# Designing a minibinder for a glutaredoxin family protein

An isoleucine projects from a helix of the target, a glutaredoxin family protein from Gammaproteobacteria, offering a hydrophobic foothold beside a loop and an exposed strand edge. An 88-residue minibinder is modelled against this site. All structures and binding outcomes here come from computation, not measurement.

Target sequence: MTRRVAKLYVTDDCSLCDIALDMLIRSKVMSGVVLTTVDVALDDDLFTTYGDLIPVLAYAGNTMNWPFTMTDIESFIAQSEKRS

Starting binder: SIERILDEIYPEILELVEEAARLAREEYGLDLDPDEANVVVPYDPRIEAPVEVWVFFDDYEEPGSAIFARFVRFRDGRWELEEFSRQR

The two are predicted to dock like this:
């Protein structure tokens, strides 16, 4: 039984993060995937890894850094599921 | 942690999505497909806040508009709809 959960790495006061979230909630490929947000400022390892890259979409062990389009989201999810 | 929260609520998410679709039929006359819902579980470990599930549907009568339902979980495990909106 495999859960389909994606993470969006973000910070507070991040306008690009807001744009990315809006894109994800409008994307058909995300239907059936539960999206959660993870604030990188709350974890030193996450901040070091992602702090300059946010927003970052993570799914099925893969990541995709901003910038990305709706088409990039579709490709990322589809390719990530082929490897699972 | 978010993993613990998801362990608790993941089985309940489809029921919330189905409730949002039912309400859209009752309130707006829309036949929304639960399989097309986009679901967000916001998480901020800095604050003690109730668990929320956000359900979005595309409004097929007005492309670019959305149906939004925000469910909040009480400490006893009950869910309450705190927001339900349609942008036209």
């Amino acid at each position: 039984m495999t859960r389909r959960v994606a993470k969006l790495y973000v910070t507070d006061d991040c306008s690009l993060c807001d744009i990315a979230l809006d894109m994800l909630i409008r994307s058909k490929v995300m239907s059936g995937v539960v999206l959660t947000t993870v604030d990188v400022a709350l974890d030193d390892d996450l901040f070091t890894t992602y702090g300059d890259l946010i927003p970052v979409l993570a799914y099925a062990g893969n990541t995709m850094n901003w910038p990305f389009t709706m088409t990039d989201i579709e490709s990322f999810i589809a390719q990530s599921e082929k490897r699972s | 942690s978010i993993e613990r929260i998801l362990d608790e609520i993941y089985p309940e998410i489809l029921e919330l999505v189905e409730e949002a679709a039912r309400l859209a039929r009752e309130e707006y006359g829309l036949d929304l497909d639960p399989d097309e819902a986009n679901v967000v579980v916001p998480y901020d470990p800095r604050i003690e806040a109730p668990v929320e599930v956000w359900v979005f549907f595309d409004d097929y009568e007005e492309p670019g508009s959305a149906i939004f339902a925000r469910f909040v979980r009480f400490r006893d495990g009950r869910w309450e709809l705190e927001e339900f909106s349609r942008q036209r």

Initially, the binder's first strand pairs with the target's around target L35, its first helix lies against target V5 and V34, and its N38 and F56 touch that isoleucine, I25. Each candidate mutates the reference, meaning the best binder so far.

## 1. N38Q/F56L

Does N38Q/F56L sacrifice binding strength? Yes, predicted strength falls.

In the first strand, binder N38 hydrogen-bonds to target S31 and the backbone of L24, I25 and S27. The longer glutamine keeps the S27 and S31 bonds and touches target M30, but loses L24 and I25. In the second strand, binder L56 still meets target I25. The lost bonds may explain the decline, though neither mutation is tested alone.

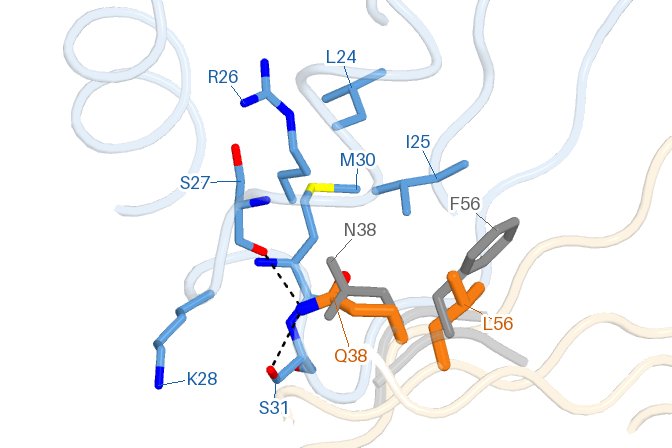
N38Q/F56L beside target I25, S27 and S31, with old side chains gray, new ones orange and target residues blue. Each close-up shows one of several predicted models, with close polar atoms joined by dashes; the text counts only contacts that most of the models share.

## 2. L6I

Would L6I tighten or loosen the grip on the target? Tighten it, the prediction says.

Leucine in the binder's first helix rests on target V5, whereas isoleucine reaches V34 too. Branching nearer the backbone may fit these valines better, although nearby contacts also shift: binder I2 gains target K7, while binder I13 leaves V34. L6I joins the reference.

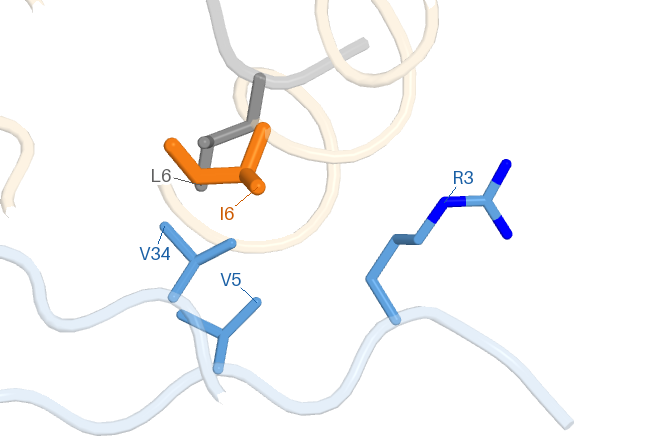
L6I beside target R3, V5 and V34.

## 3. V39I

Does V39I help or hurt? Neither, as modelled.

This first-strand position keeps its backbone hydrogen bond to target L35, and isoleucine adds contact with target V34. The backbone pairing probably matters more than the extra packing. The reference keeps valine.

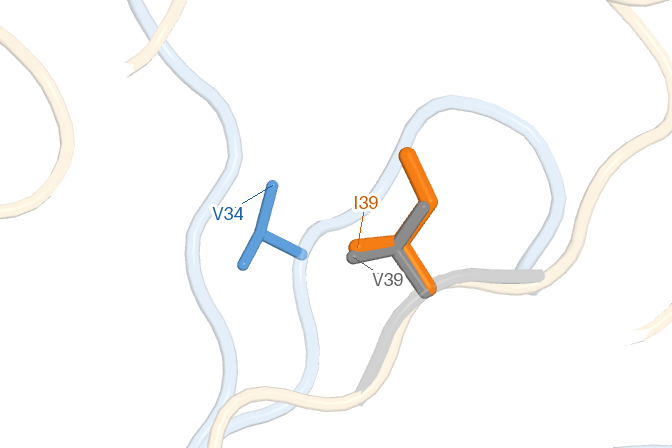
V39I beside target V34.

## 4. N38Y/V40R

Is N38Y/V40R affinity-enhancing, affinity-reducing or neutral? It is predicted to be strongly affinity-reducing.

Tyrosine lies against target I25 and the following loop but makes none of asparagine's hydrogen bonds. Further along the binder strand, R40 retains target L21 and loses L35. Both the missing bonds and a charge beside hydrophobic residues could contribute.

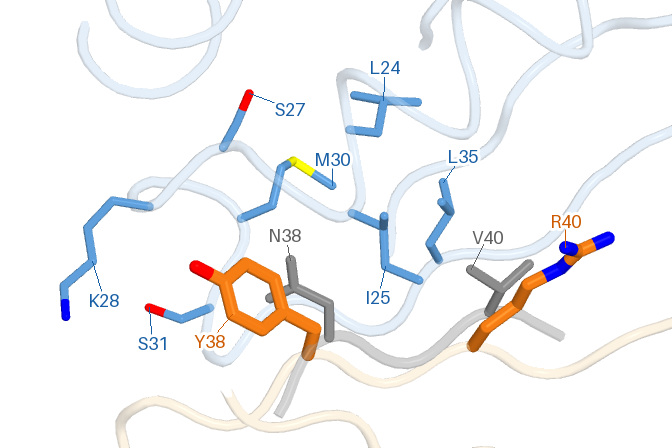
N38Y/V40R near target I25, S31 and L35.

## 5. I6D/P42V

Does I6D/P42V give up binding strength? Yes, computed binding weakens.

Aspartate still touches target V5 and gains a backbone hydrogen bond with target R3, but leaves V34. The salt bridge from binder E3 to target K7 also disappears. Binder position 42 only grazes target T37 either way, so a carboxylate on the valine patch seems the likelier cause.

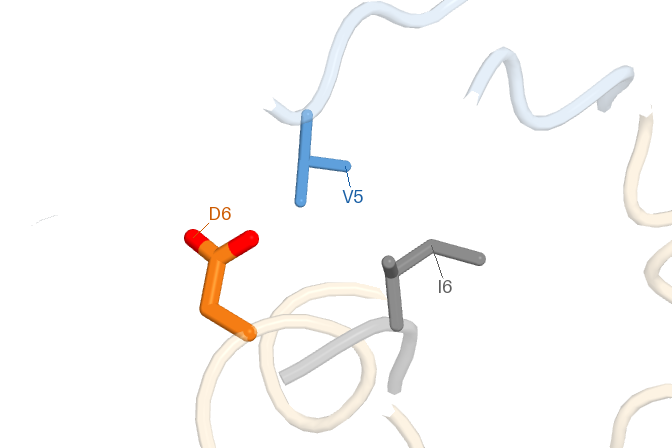
I6D beside target V5, with the old binder overlaid on the new pose.

## 6. Y10A/Y43R

Would Y10A/Y43R make the grip tighter or looser? Looser, in the model.

In the first helix, alanine gives up tyrosine's packing against target R3 and V34. In a binder loop, R43 loses the backbone pairing with target T37 and snug contact with V38. Removing both rings plausibly thins the interface, though their shares are unknown.

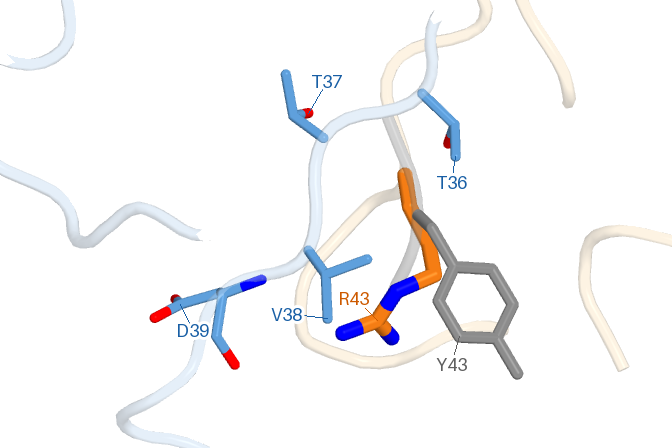
Y43R near target T36, T37, V38 and D39.

## 7. D7M/A37L

Does D7M/A37L help or hurt? It hurts predicted binding.

Binder D7, in the first helix, forms a salt bridge with target R3 that neutral methionine cannot replace. Binder loop position 37 only brushes target S31 with either side chain. The lost charge pair is a reasonable suspect, but it is not isolated.

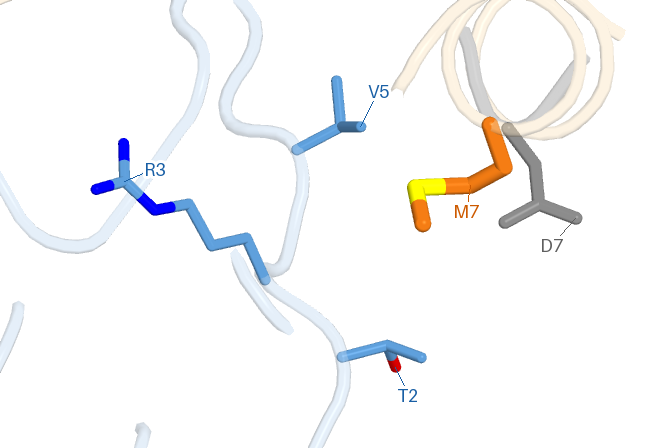
D7M near target T2, R3 and V5.

## 8. N38W/F56L

Does N38W/F56L enhance affinity, reduce it or leave it alone? It sharply reduces computed affinity.

Tryptophan keeps bonds to the target backbone at L24, I25 and S27 and spreads across the loop, but no longer hydrogen-bonds to S31. Binder L56 scarcely reaches target I25, and binder V40 and V41 lose packing on the target strand. The bulky ring may unsettle its neighbors, with F56L possibly adding to the cost.

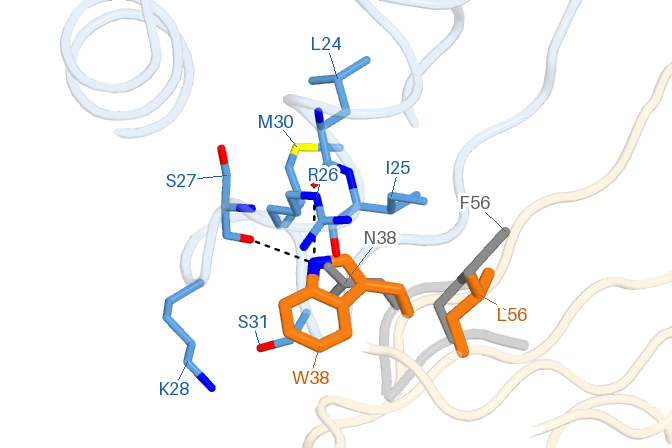
N38W/F56L against the target stretch from L24 to S31.

## 9. Y10F/V39F

Does Y10F/V39F sacrifice binding strength? Yes, the predicted loss is large.

Lacking the hydroxyl, binder F10 keeps target V34 but loses R3. Binder F39 retains its backbone pairing and adds target G32, V33 and V34, while binder V40 leaves target L21. Crowding at the strand, the lost R3 contact or both may be responsible.

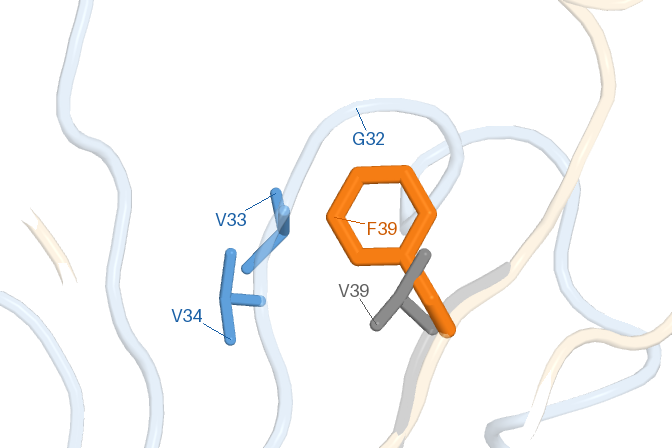
V39F beside target G32, V33 and V34.

## 10. Y43R/D44Y

Would Y43R/D44Y tighten or loosen the hold? Likely neither, by prediction.

Here binder R43 preserves the backbone pairing with target T37, though packing on V38 goes. Its loop neighbor D44 only skims target L42, and Y44 finds no lasting partner. This loop may tolerate new side chains while its backbone stays paired. Neither mutation is kept.

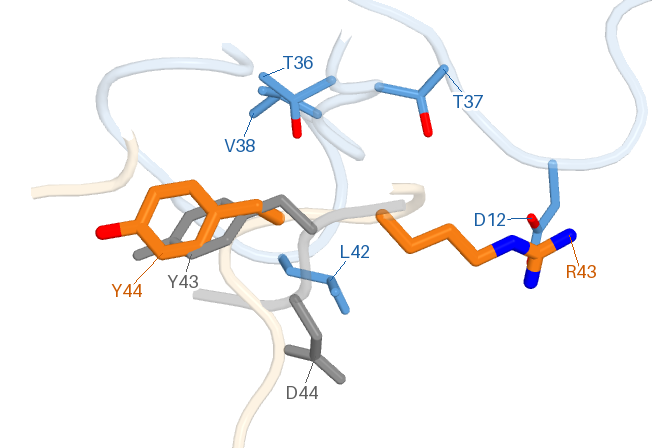
Y43R/D44Y near target T37, V38 and L42.

## 11. D7E

Is D7E a help or a hindrance? Neither, computationally.

Glutamate is longer than aspartate but keeps both the packing and the salt bridge with target R3, suggesting that charge matters more than reach. The reference retains D7.

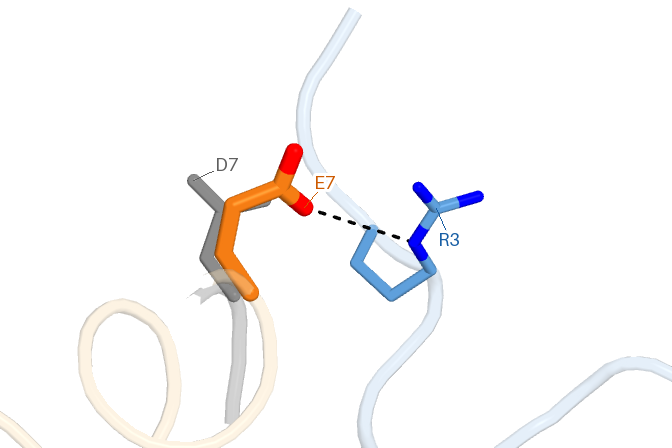
D7E beside target R3.

## 12. F56Y

Is F56Y affinity-enhancing, affinity-reducing or neutral? It is expected to be neutral.

Either ring rests against target I25, and the added hydroxyl gains no target contact. Phenylalanine stays.

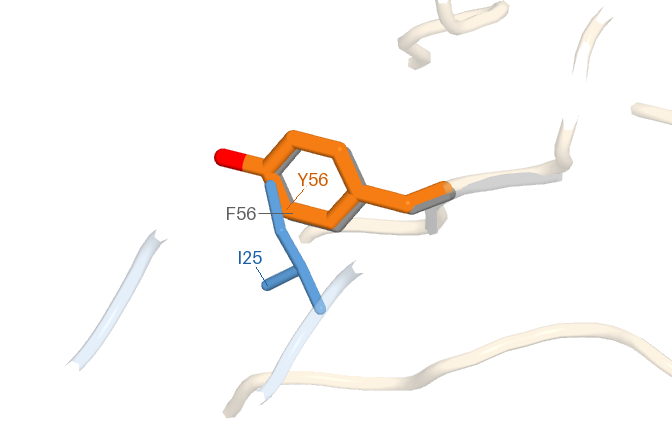
F56Y beside target I25.

## 13. V51T/A66L

Does V51T/A66L cost binding strength? No, predicted strength improves.

In the binder's third strand, A66 has no stable target contact, but leucine reaches target I25 and R26. Binder loop position 51 has no steady partner before or after. Extra nonpolar packing on the target helix is the likely gain, although the mutations are not tested separately. Both enter the reference.

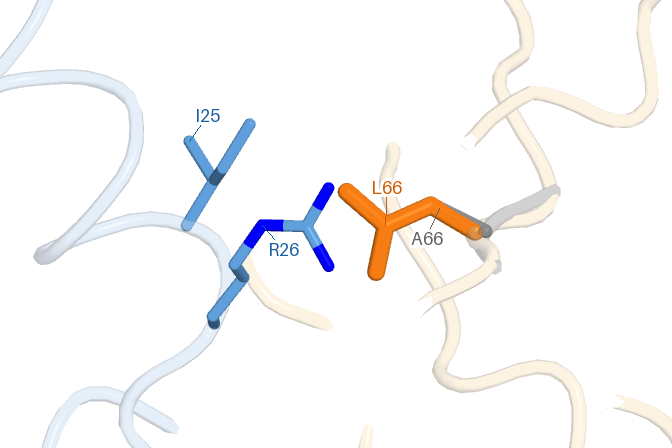
A66L beside target I25 and R26.

## 14. V39L

Would V39L firm up or relax the grip? Probably neither, as modelled.

Like isoleucine, leucine maintains the backbone bond to target L35 and adds packing on V34. Binder N38 meanwhile loses target M30 and its bond to the S31 backbone. V39 remains.

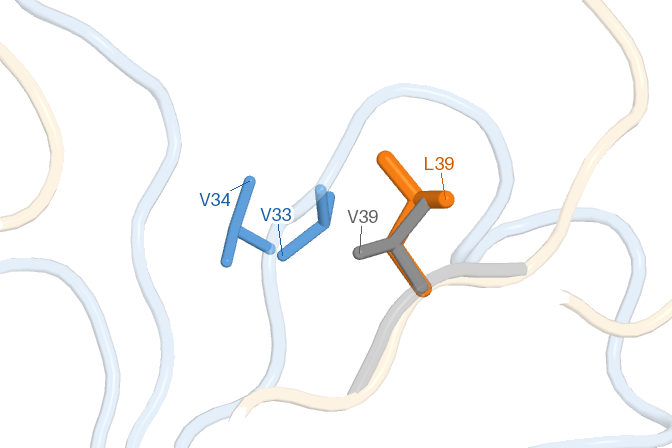
V39L beside target V33 and V34.

## 15. Q87R

Does Q87R help or hurt? Neither, the prediction suggests.

This position in the binder's fourth strand makes no sustained target contact with either residue, so the added charge presumably has little to act on. The reference is unchanged.

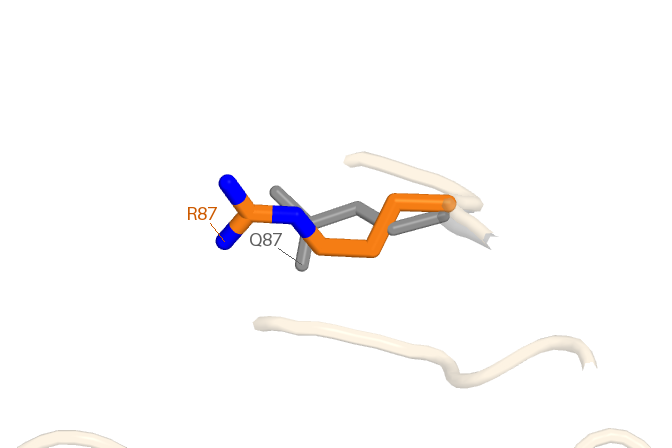
Q87R, with no target residue near enough to draw.

## 16. E3R/I6F

Does E3R/I6F count as affinity-enhancing, affinity-reducing or neutral? Affinity-reducing, in the model.

In the first helix, binder E3 touches target T2 and V5 and forms a salt bridge with K7. Arginine trades these for a hydrogen bond to the backbone of target R3. Binder F6 keeps target V5 and T36 but loses V34. Charge reversal near a lysine and a poorer hydrophobic fit are both plausible causes.

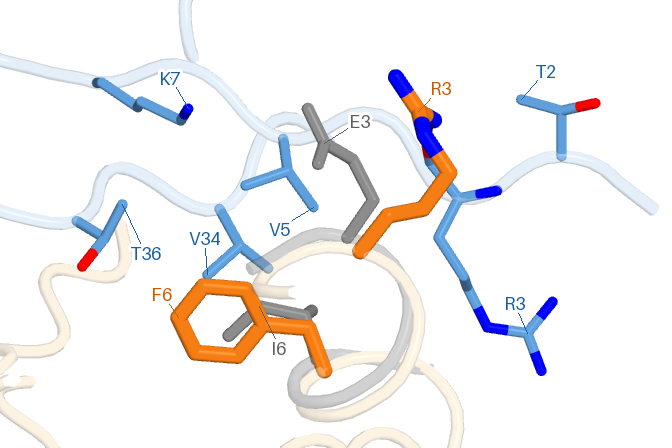
E3R/I6F near target R3, V5, K7 and V34.

## 17. E36N

Does E36N sacrifice binding strength? No, predicted strength is preserved.

This binder loop residue bonds to target S31 through its backbone, which asparagine does too. E36N is not carried forward.

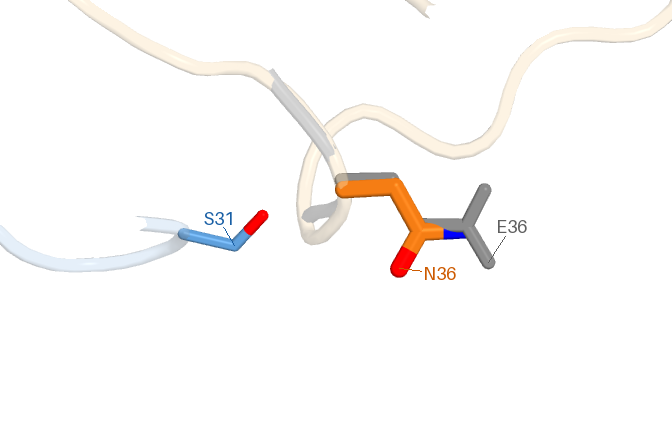
E36N beside target S31.

## The resulting design

The best design is candidate 13, carrying L6I/V51T/A66L. Its interface is modelled with confidence, and its predicted binding is far better than that of the start.

Final binder: SIERIIDEIYPEILELVEEAARLAREEYGLDLDPDEANVVVPYDPRIEAPTEVWVFFDDYEEPGSLIFARFVRFRDGRWELEEFSRQR

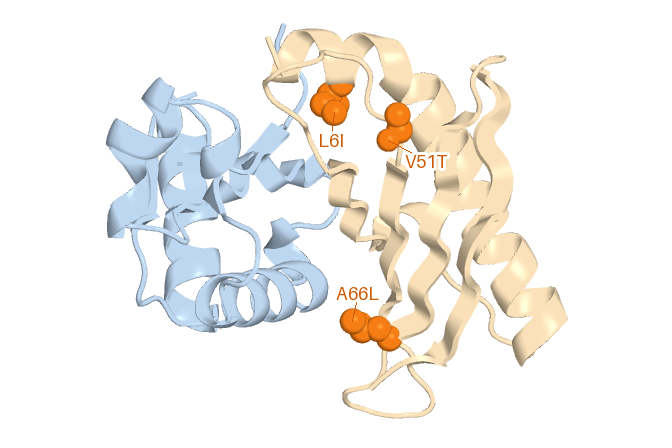
The final complex, with the target pale blue, the binder pale orange and the L6I/V51T/A66L side chains as orange spheres.

## What this target wants

The predictions favor a binder that pairs its backbone with target L35 and T37, here through positions 39, 41 and 43. Valine, isoleucine or leucine suits binder position 39, while binder V40 covers target L21 and L35. At binder position 38 they favor asparagine, whose short amide bonds to the end of the target helix and the following loop.

On one flank, target I25 is best served by an aromatic ring at binder position 56 and, probably, leucine at 66. On the other, the favored binder helix sets I6 against target V5 and V34, Y10 against target R3 and V34, and acidic residues at 3 and 7 opposite target K7 and R3.

The predictions discourage enlarging binder N38, putting a ring at 39 or 6, adding charge at 6 or 40, replacing Y10 and removing those helix acids, though each warning rests on paired mutations. Extra contact alone is no promise of better predicted binding: it appears most useful where existing hydrogen bonds and salt bridges survive.